# Mutating a minibinder against a RelE family toxin

The target is a bacterial RelE family toxin, part of a toxin-antitoxin system.

Target sequence: MPRQPRNEFPGAFFHVMSRGDHKQPVFFDSTHYLKFIEFLSLTIEKYNWICHSYCLMNNHYHILIETPEPNLGLGMHQLNAGYANWFNTFNDKSGHVFQGRYKSVLVQENTHLLELSRYIILNPVEAGVVEKPEDWVWSSCRAMYGMSPSPHWLTTKWLLGCFGQSGQSEYKRFVALRQEGDRSEPDRGLTPH

Starting binder sequence: MTKEEEFRAPLLAFFIYQHEPMPIEEAKKAYDYLKKRGEEIGAKELVKELDEEFNEYLKEKEK

The predicted pose of the binder on its target:
């Protein structure tokens, strides 16, 4: 079992990332994406996580997780090990699927959560695989925009609530401003204090 | 969690994502996988929902 990080505490928000070993793909097609989503949903339910954003790229993934109980390390071990075991069996492979332990960053301010959500769903655009973020189906973008129903394991209301009644359209505008603006901007809050 | 509950998450993701902009080849792979998985666990009602959704998707792509 991985050791619990020192900054795990009740109610913490984390930006979490895992990448393929040697930068190799970890998702080959829809079957792989769907299987990971199965493991992700099971982990969310078992560890009482609240998932606010996600994006699955071919060789890495990002999630924004709130942990009411201080169990990020336990859940991440189950998620990555479960998927890796399936991946190897399904593809007749062996060895490490993910490079080392997952990476996590504690998110200390609510304004950073919105910018991080935008950063996460813009990953496919920054990687050049799609022109618009809503064209990448393996992220929370379409649910945040109201273009699809939200899966039961994804919580959109908290972030959209920051914008009031027009949350979906305001979030879409918020994302569009980043695409038109300086993409080198950090994924920190707009008003650092 | 039961096997049916484990199956529900990828099934729901398929329902959400298949209509747009998923390419037909990837949608077929996902359907084939989910159909086999649903049959293995005996989730007859969920497999019926999957079949209906995929048939509707195919009709939309014929336009």
């Amino acid at each position: 079992m991985p050791r619990q990080p020192r900054n795990e505490f009740p109610g913490a928000f984390f930006h979490v990332m895992s990448r393929g070993d040697h930068k190799q793909p970890v998702f080959f097609d829809s079957t792989h994406y769907l299987k990971f989503i199965e493991f992700l949903s099971l982990t969310i339910e078992k560890y009482n996580w609240i998932c606010h954003s996600y994006c699955l790229m071919n060789n890495h993934y990002h999630i924004l997780i709130e942990t009411p109980e201080p169990n990020l390390g336990l859940g991440m071990h189950q998620l990555n090990a479960g998927y890796a075991n399936w991946f190897n069996t399904f593809n007749d492979k062996s060895g490490h699927v993910f490079q080392g332990r997952y990476k996590s960053v504690l998110v200390q301010e609510n304004t950073h959560l919105l910018e991080l959500s935008r950063y996460i769903i813009l990953n496919p655009v920054e990687a050049g695989v799609v022109e618009k973020p809503e064209d990448w189906v393996w992220s929370s973008c379409r649910a945040m925009y109201g273009m699809s129903p939200s899966p039961h394991w994804l919580t959109t209301k908290w972030l959209l609530g920051c914008f009031g009644q027009s949350g979906q359209s305001e979030y879409k505008r918020f994302v569009a401003l980043r695409q038109e603006g300086d993409r080198s901007e950090p994924d920190r809050g707009l008003t650092p204090h | 969690m039961t096997k049916e509950e484990e199956f529900r998450a990828p099934l729901l993701a398929f329902f959400i994502y298949q209509h747009e902009p998923m390419p037909i080849e990837e949608a077929k792979k996902a359907y084939d996988y989910l159909k086999k998985r649903g049959e293995e666990i005996g989730a007859k009602e969920l497999v019926k929902e999957l079949d209906e959704e995929f048939n509707e998707y195919l009709k939309e792509k014929e336009k």

All structures and binding changes here are computed predictions, not laboratory measurements.

## Round 1: Glu26Ile

Here is the call for Glu26Ile: predicted binding is down. In the starting design, Glu26 on the binder's second helix rests against target Asp29 and makes hydrogen bonds with target Ser30. Isoleucine has no side-chain group that can form such bonds, which may be why the variant has no reliable bound position. The starting design remains the current lead.

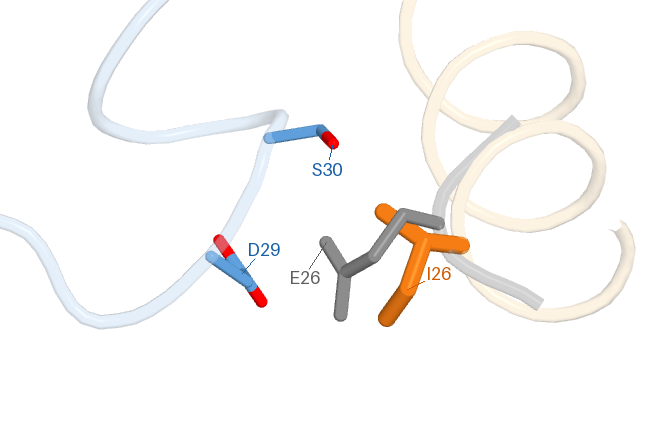
Glu26Ile laid onto the lead's pose, with the old side chain in gray, the new one in orange, and target Asp29 and Ser30 in blue. Throughout, dashed lines are the polar contacts of just the one model drawn; a bond that most other predictions lack is treated as absent in the text.

## Round 2: Tyr33Phe

In this binder, Tyr33Phe is predicted to reduce binding. Binder Tyr33, also on helix 2, lies against target Thr31 and Lys35. Phenylalanine keeps the ring and removes only the hydroxyl, yet the binder's placement becomes uncertain. The tyrosine shows no hydrogen bond to the target, so its contacts do not explain the loss. The mutation is dropped.

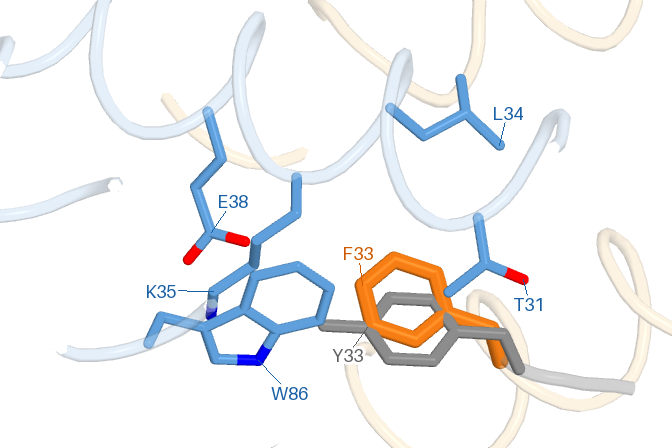
Tyr33Phe beside target Thr31, Lys35 and Trp86.

## Round 3: Pro10Arg

What Pro10Arg produces is weaker predicted binding. Pro10, in the binder's first helix, makes a nonpolar contact with target Leu34. Arginine replaces its compact ring with a long, charged chain, plausibly a poor match for a leucine surface. No dependable complex emerges, and proline stays.

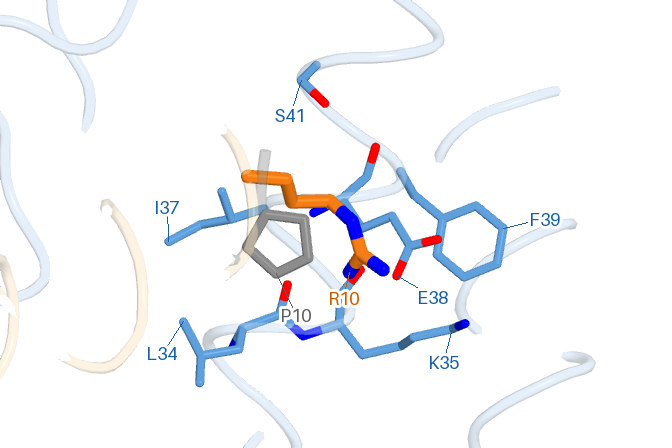
Pro10Arg overlaid on the lead's pose, near target Leu34, Ile37 and Glu38.

## Round 4: Tyr33Gln

Relative to the current lead, Tyr33Gln is predicted to be detrimental to binding. Glutamine can form hydrogen bonds, but it lacks the broad ring that tyrosine lays against target Thr31 and Lys35. That lost surface may matter, although the variant's placement is too uncertain to tell. The lead is unchanged.

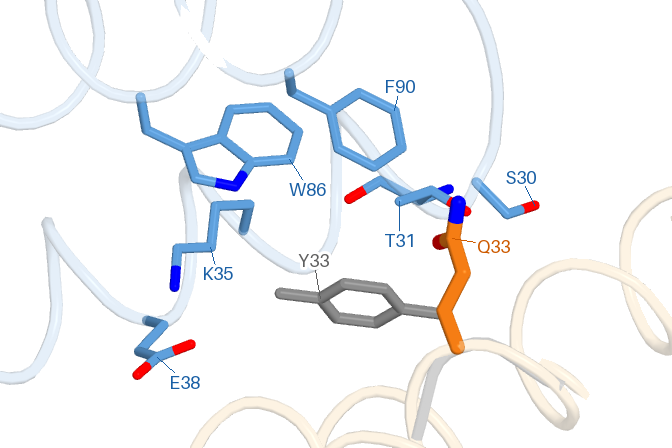
Tyr33Gln superimposed on the lead's pose, with target Thr31, Lys35, Trp86 and Phe90.

## Round 5: Pro10Glu

The computed verdict on Pro10Glu is an impaired binder. The proline that meets target Leu34 is gone, and no clear binding mode is found. Since both a positive and a negative side chain do worse here, the likelier cause is the loss of proline's compact, nonpolar shape rather than the sign of the charge. Proline is kept.

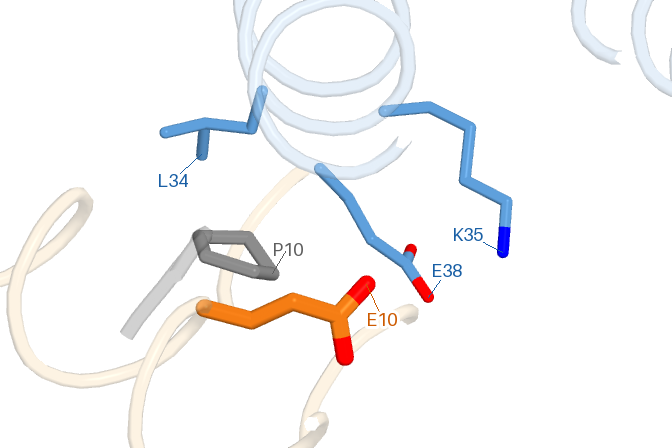
Pro10Glu facing target Leu34, Lys35 and Glu38.

## Round 6: Glu26Lys

The Glu26Lys variant is expected to lose affinity for the target. A lysine near target Asp29 might seem attractive, but it cannot accept a side-chain hydrogen bond from target Ser30 as glutamate can. The variant has no trustworthy placement, suggesting that the serine interaction matters more than pairing opposite charges. Glutamate remains.

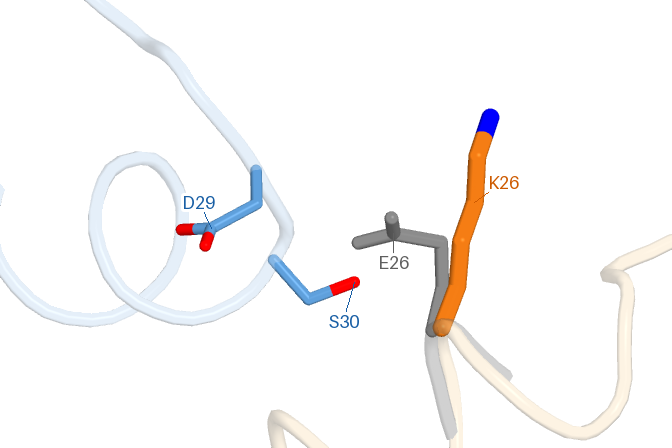
Glu26Lys laid onto the lead's pose, next to target Asp29 and Ser30.

## Round 7: Glu20Gly

The call for Glu20Gly is that predicted binding is sharply up. Binder Glu20, in the loop after helix 1, only grazes target Val137 and Arg142, and glycine just brushes Arg142.

The larger changes occur elsewhere. Binder Phe14 and Tyr17 now meet target Leu34, and Tyr17 also reaches target Ile37, while the binder's own Leu34 loses contact with target Leu34. Glycine permits backbone angles that other residues resist, so it may let the loop adjust and helix 1 settle onto this hydrophobic patch. The variant becomes the current lead.

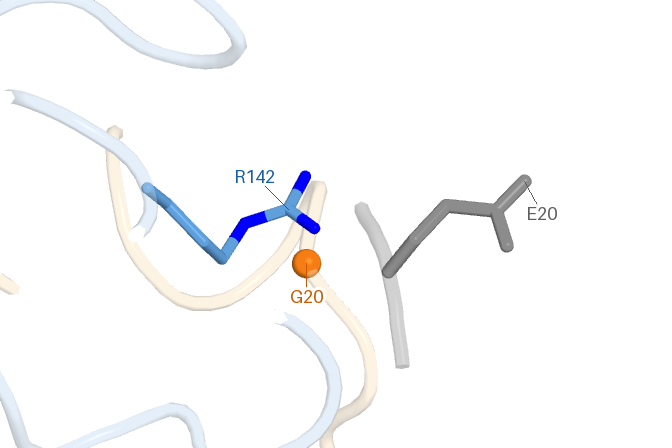
Glu20Gly near target Arg142.

## Round 8: Pro10Arg

In the Gly20 binder, Pro10Arg greatly reduces predicted binding. Binder Pro10 now sits against both Leu34 and Glu38 of the target. Arginine could in principle pair with that glutamate, but the complex can no longer be placed reliably. The site still appears to suit a compact residue, and the lead stands.

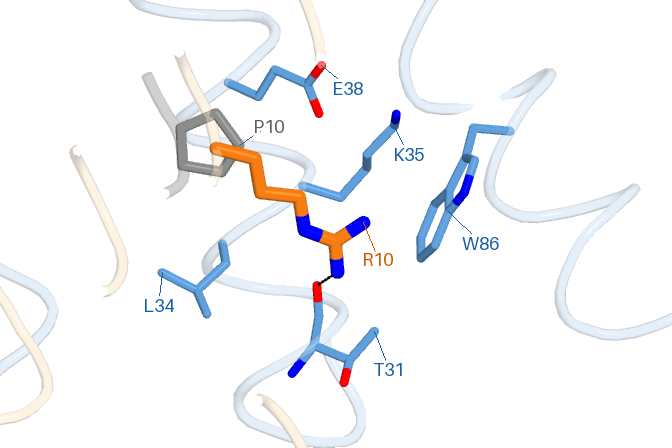
Pro10Arg among target Thr31, Leu34, Lys35 and Glu38.

## Round 9: Ala9Arg/Ala30Arg/Tyr33Phe/Arg37Lys

Together, Ala9Arg/Ala30Arg/Tyr33Phe/Arg37Lys produce much weaker modelled binding. In the lead, Ala9 lightly touches target Ser41 and His152. Along binder helix 2, the Ala30 backbone hydrogen-bonds to target Ser30, Tyr33 leans on target Thr31 and Phe90, and Arg37 forms a salt bridge with target Glu38.

An arginine at position 30 could crowd a close backbone approach, and lysine at 37 could weaken the salt bridge. With four mutations and no convincing complex, none can be singled out. The set is discarded.

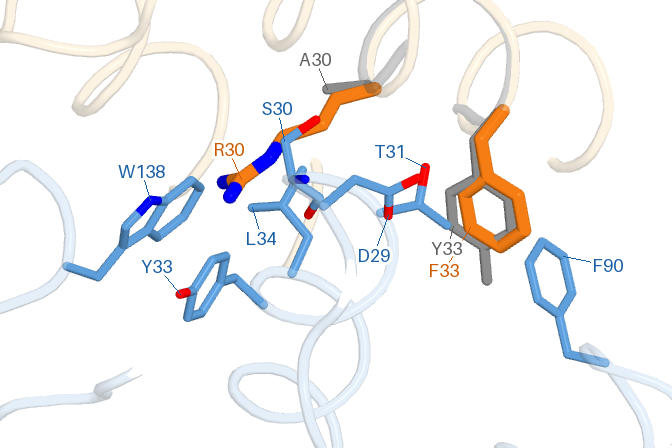
Ala30Arg and Tyr33Phe overlaid on the lead's pose, near target Ser30, Thr31, Leu34 and Phe90.

## Round 10: Ala9Val

Compared with the current lead, Ala9Val is predicted to benefit binding. On binder helix 1, alanine barely reaches target Ser41 and His152, whereas valine presses against target Glu38. Even glutamate has a nonpolar stretch below its charged tip, and valine's two extra carbons may fill space beside it. Val9 is carried forward with Gly20.

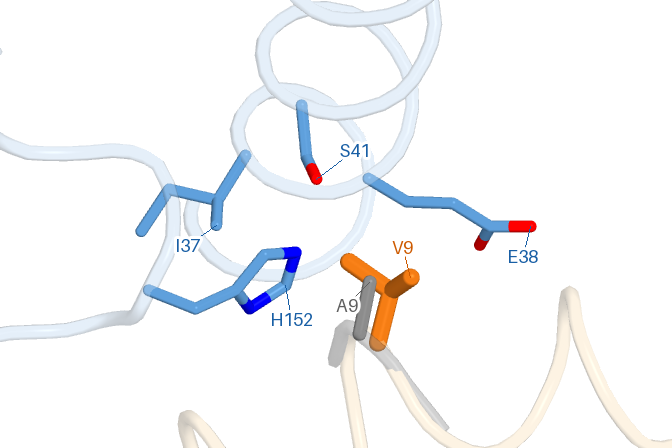
Ala9Val with target Ile37, Glu38, Ser41 and His152.

## Round 11: Tyr17Ala

For Tyr17Ala, the predicted verdict is an improved binder. Tyr17 on helix 1 contacts target Leu34, Ile37, Val137 and Trp138 and hydrogen-bonds to target Tyr54. Alanine retains only the Val137 and Trp138 contacts.

However, binder Ala13 now meets target Ile37, and the backbone of binder His19 bonds to target Arg142. Binder Ile16 leaves target Pro149, and binder Pro21 leaves target Val137 and Arg142. Removing the bulky ring may let the helix seat differently, so a well-connected side chain is not necessarily the best fit. Ala17 joins the lead.

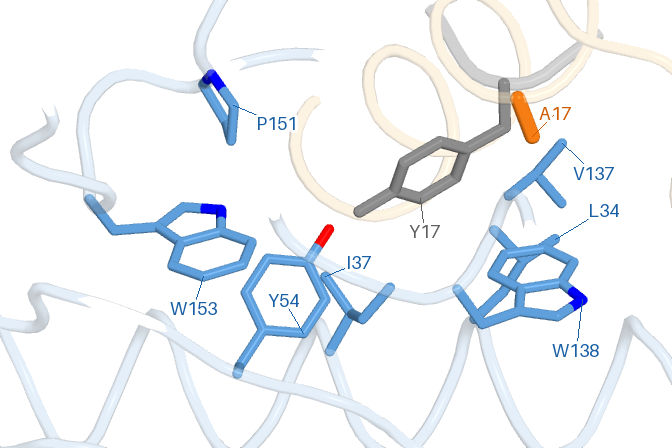
Tyr17Ala amid target Leu34, Ile37, Tyr54, Val137 and Trp138.

## Round 12: Glu26Thr

The Glu26Thr variant is expected to lose a great deal of affinity. Binder Glu26 still lies against target Asp29 and bonds to target Ser30. Threonine is polar, but it is shorter, uncharged and less favorable in a helix, so it probably cannot reproduce that geometry. Its binding mode is unresolved, and the lead keeps glutamate.

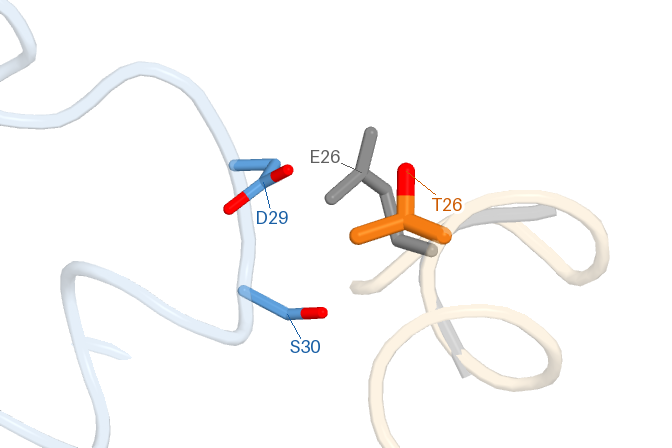
Glu26Thr superimposed on the lead's pose, by target Asp29 and Ser30.

## Round 13: Pro10Met

Here is the call for Pro10Met: predicted binding is far down. The lead's proline contacts target Glu38, while methionine spreads across target Leu34, Lys35 and Glu38. Binder Glu6 gains target Leu42, binder Val9 shifts from target Glu38 to Ser41, and binder Lys29 loses target Asp29.

The added contacts do not account for so large a drop. One reading is that replacing proline nudges the helices out of their preferred position. The mutation is rejected.

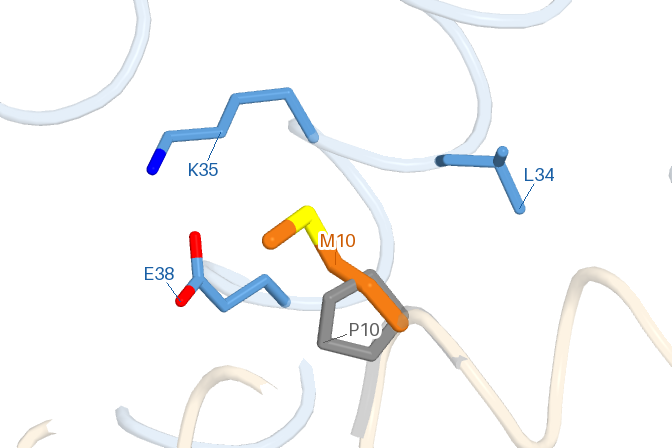
Pro10Met against target Leu34, Lys35 and Glu38.

## Round 14: Ala17Gly/Glu25Ser/Arg37Lys/Phe54Tyr

In this binder, Ala17Gly/Glu25Ser/Arg37Lys/Phe54Tyr strongly reduces computed binding and leaves the placement uncertain. Glycine removes the methyl group that meets target Val137 and Trp138, and lysine alters the partner of target Glu38. Binder Glu25 on helix 2 and Phe54 on helix 3 have no consistent target contact. Arg37Lys also appears in round 9, but neither set isolates its effect. The lead is retained.

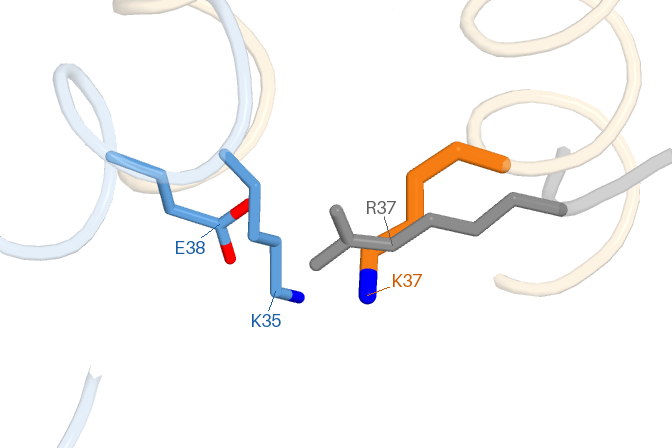
Arg37Lys beside target Lys35 and Glu38.

## Round 15: Ile16Val

Against the current lead, Ile16Val is predicted to be detrimental. Ile16 on binder helix 1 rests on target Pro151. The shorter valine touches target Pro149 instead, and binder Val9 loses its contact with target Glu38. Isoleucine's extra reach seems useful along this proline-rich loop, and it stays.

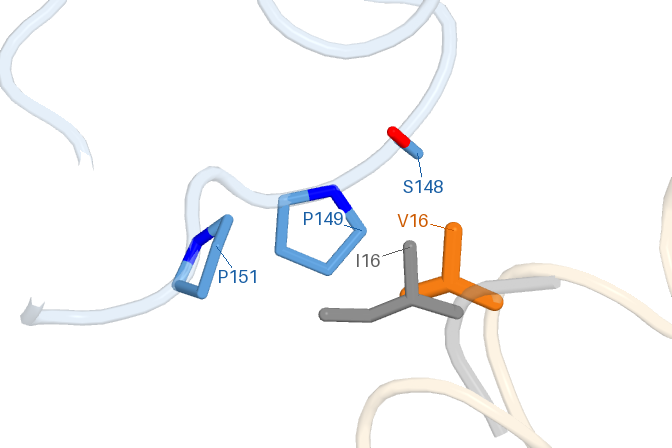
Ile16Val alongside target Ser148, Pro149 and Pro151.

## Round 16: Glu6Lys/Pro10Lys/Ile16Gln/Gly20Glu

What Glu6Lys/Pro10Lys/Ile16Gln/Gly20Glu produces is far weaker predicted binding, with no reliable complex. Lysine could relieve the repulsion between binder Glu6, on helix 1, and target Glu38. But the set also removes Pro10, puts a polar residue by target Pro151 and reverses the favorable mutation of round 7. Any of these could contribute, and none of the four is kept.

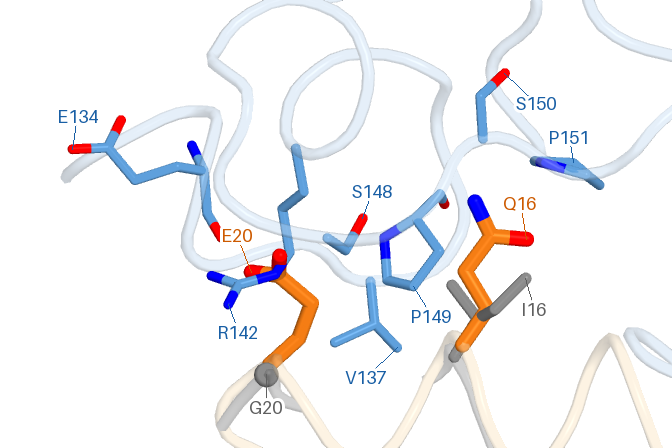
Ile16Gln and Gly20Glu laid onto the lead's pose, near target Val137, Arg142, Pro149 and Pro151.

## Round 17: Glu6Arg/His19Glu/Ala30Gly/Tyr33Phe

The modelled verdict on Glu6Arg/His19Glu/Ala30Gly/Tyr33Phe is an improved binder. At binder position 6, arginine turns a like-charge encounter with target Glu38 into a salt bridge and touches target Leu42, though it lies near the positive target Lys35. Glu19 keeps the backbone bond to target Arg142 but loses histidine's contact with target Pro149.

On helix 2, Ala30 only skims the target, whereas Gly30 makes a backbone hydrogen bond to target Ser30. Binder Lys29 gains one to target Thr31. Phe33 stays on target Thr31 and trades target Phe90 for Trp86.

Better charge pairing and a closer helix are plausible explanations, but no single mutation can take the credit. Tyr33Phe is unfavorable alone in round 2, and here it may be helpful or merely outweighed. All four are carried forward.

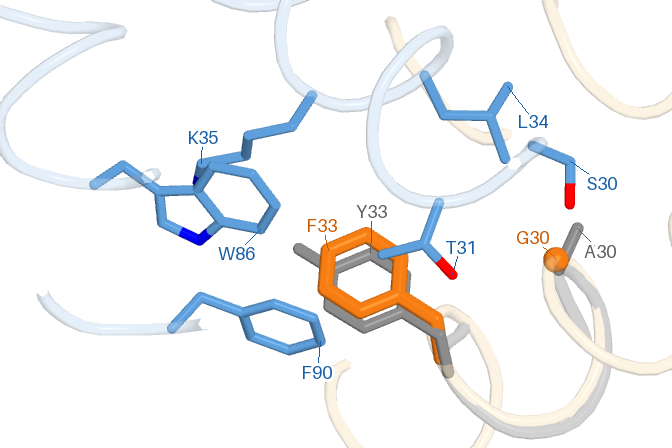
Tyr33Phe and Ala30Gly with target Ser30, Thr31, Trp86 and Phe90.

## The resulting design

The best design is the round 17 variant, which carries Glu6Arg/Ala9Val/Tyr17Ala/His19Glu/Glu20Gly/Ala30Gly/Tyr33Phe. Its interface is modelled with confidence, and its predicted binding is far better than that of the starting design.

Final binder sequence: MTKEERFRVPLLAFFIAQEGPMPIEEAKKGYDFLKKRGEEIGAKELVKELDEEFNEYLKEKEK

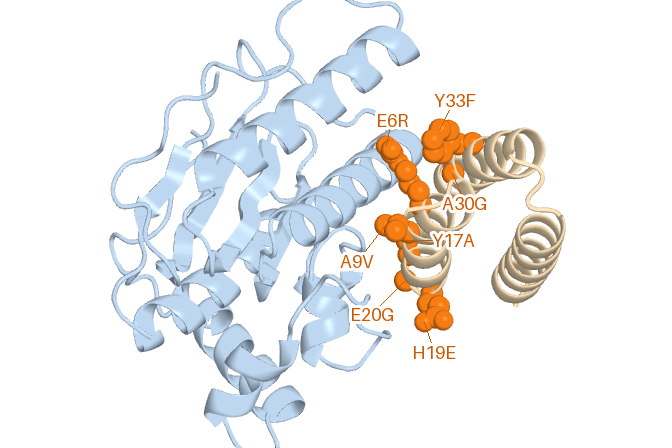
The final complex, with the target in pale blue, the binder in pale orange and the side chains that differ from the start as orange spheres.

## What this target wants from a binder

The predictions favor a closely fitting, nonpolar face on helix 1. Binder Pro10, Ala13 and Phe14 cover target Leu34 and Ile37, Ala17 meets target Val137 and Trp138, and Ile16 reaches target Pro149 and Pro151. Alanine is preferred to tyrosine at 17, and glycine to glutamate in the loop at 20. Valine is preferred to alanine at 9, although its contact with target Glu38 does not persist in the final model.

Around that face, they favor specific polar contacts: binder Glu26 at target Ser30, the backbone of binder residues 29 and 30 at target Thr31 and Ser30, and the backbone of binder residue 19 at target Arg142. The best design also pairs its Arg6 and Arg37 with target Glu38 and holds an aromatic ring at 33 against target Thr31.

They disfavor long or charged replacements for binder Pro10, swapping Glu26 for isoleucine, lysine or threonine, glutamine at 33, and shortening Ile16. Judge each mutation by how the whole interface responds, since a smaller side chain can improve predicted binding and one that touches more of the target can weaken it.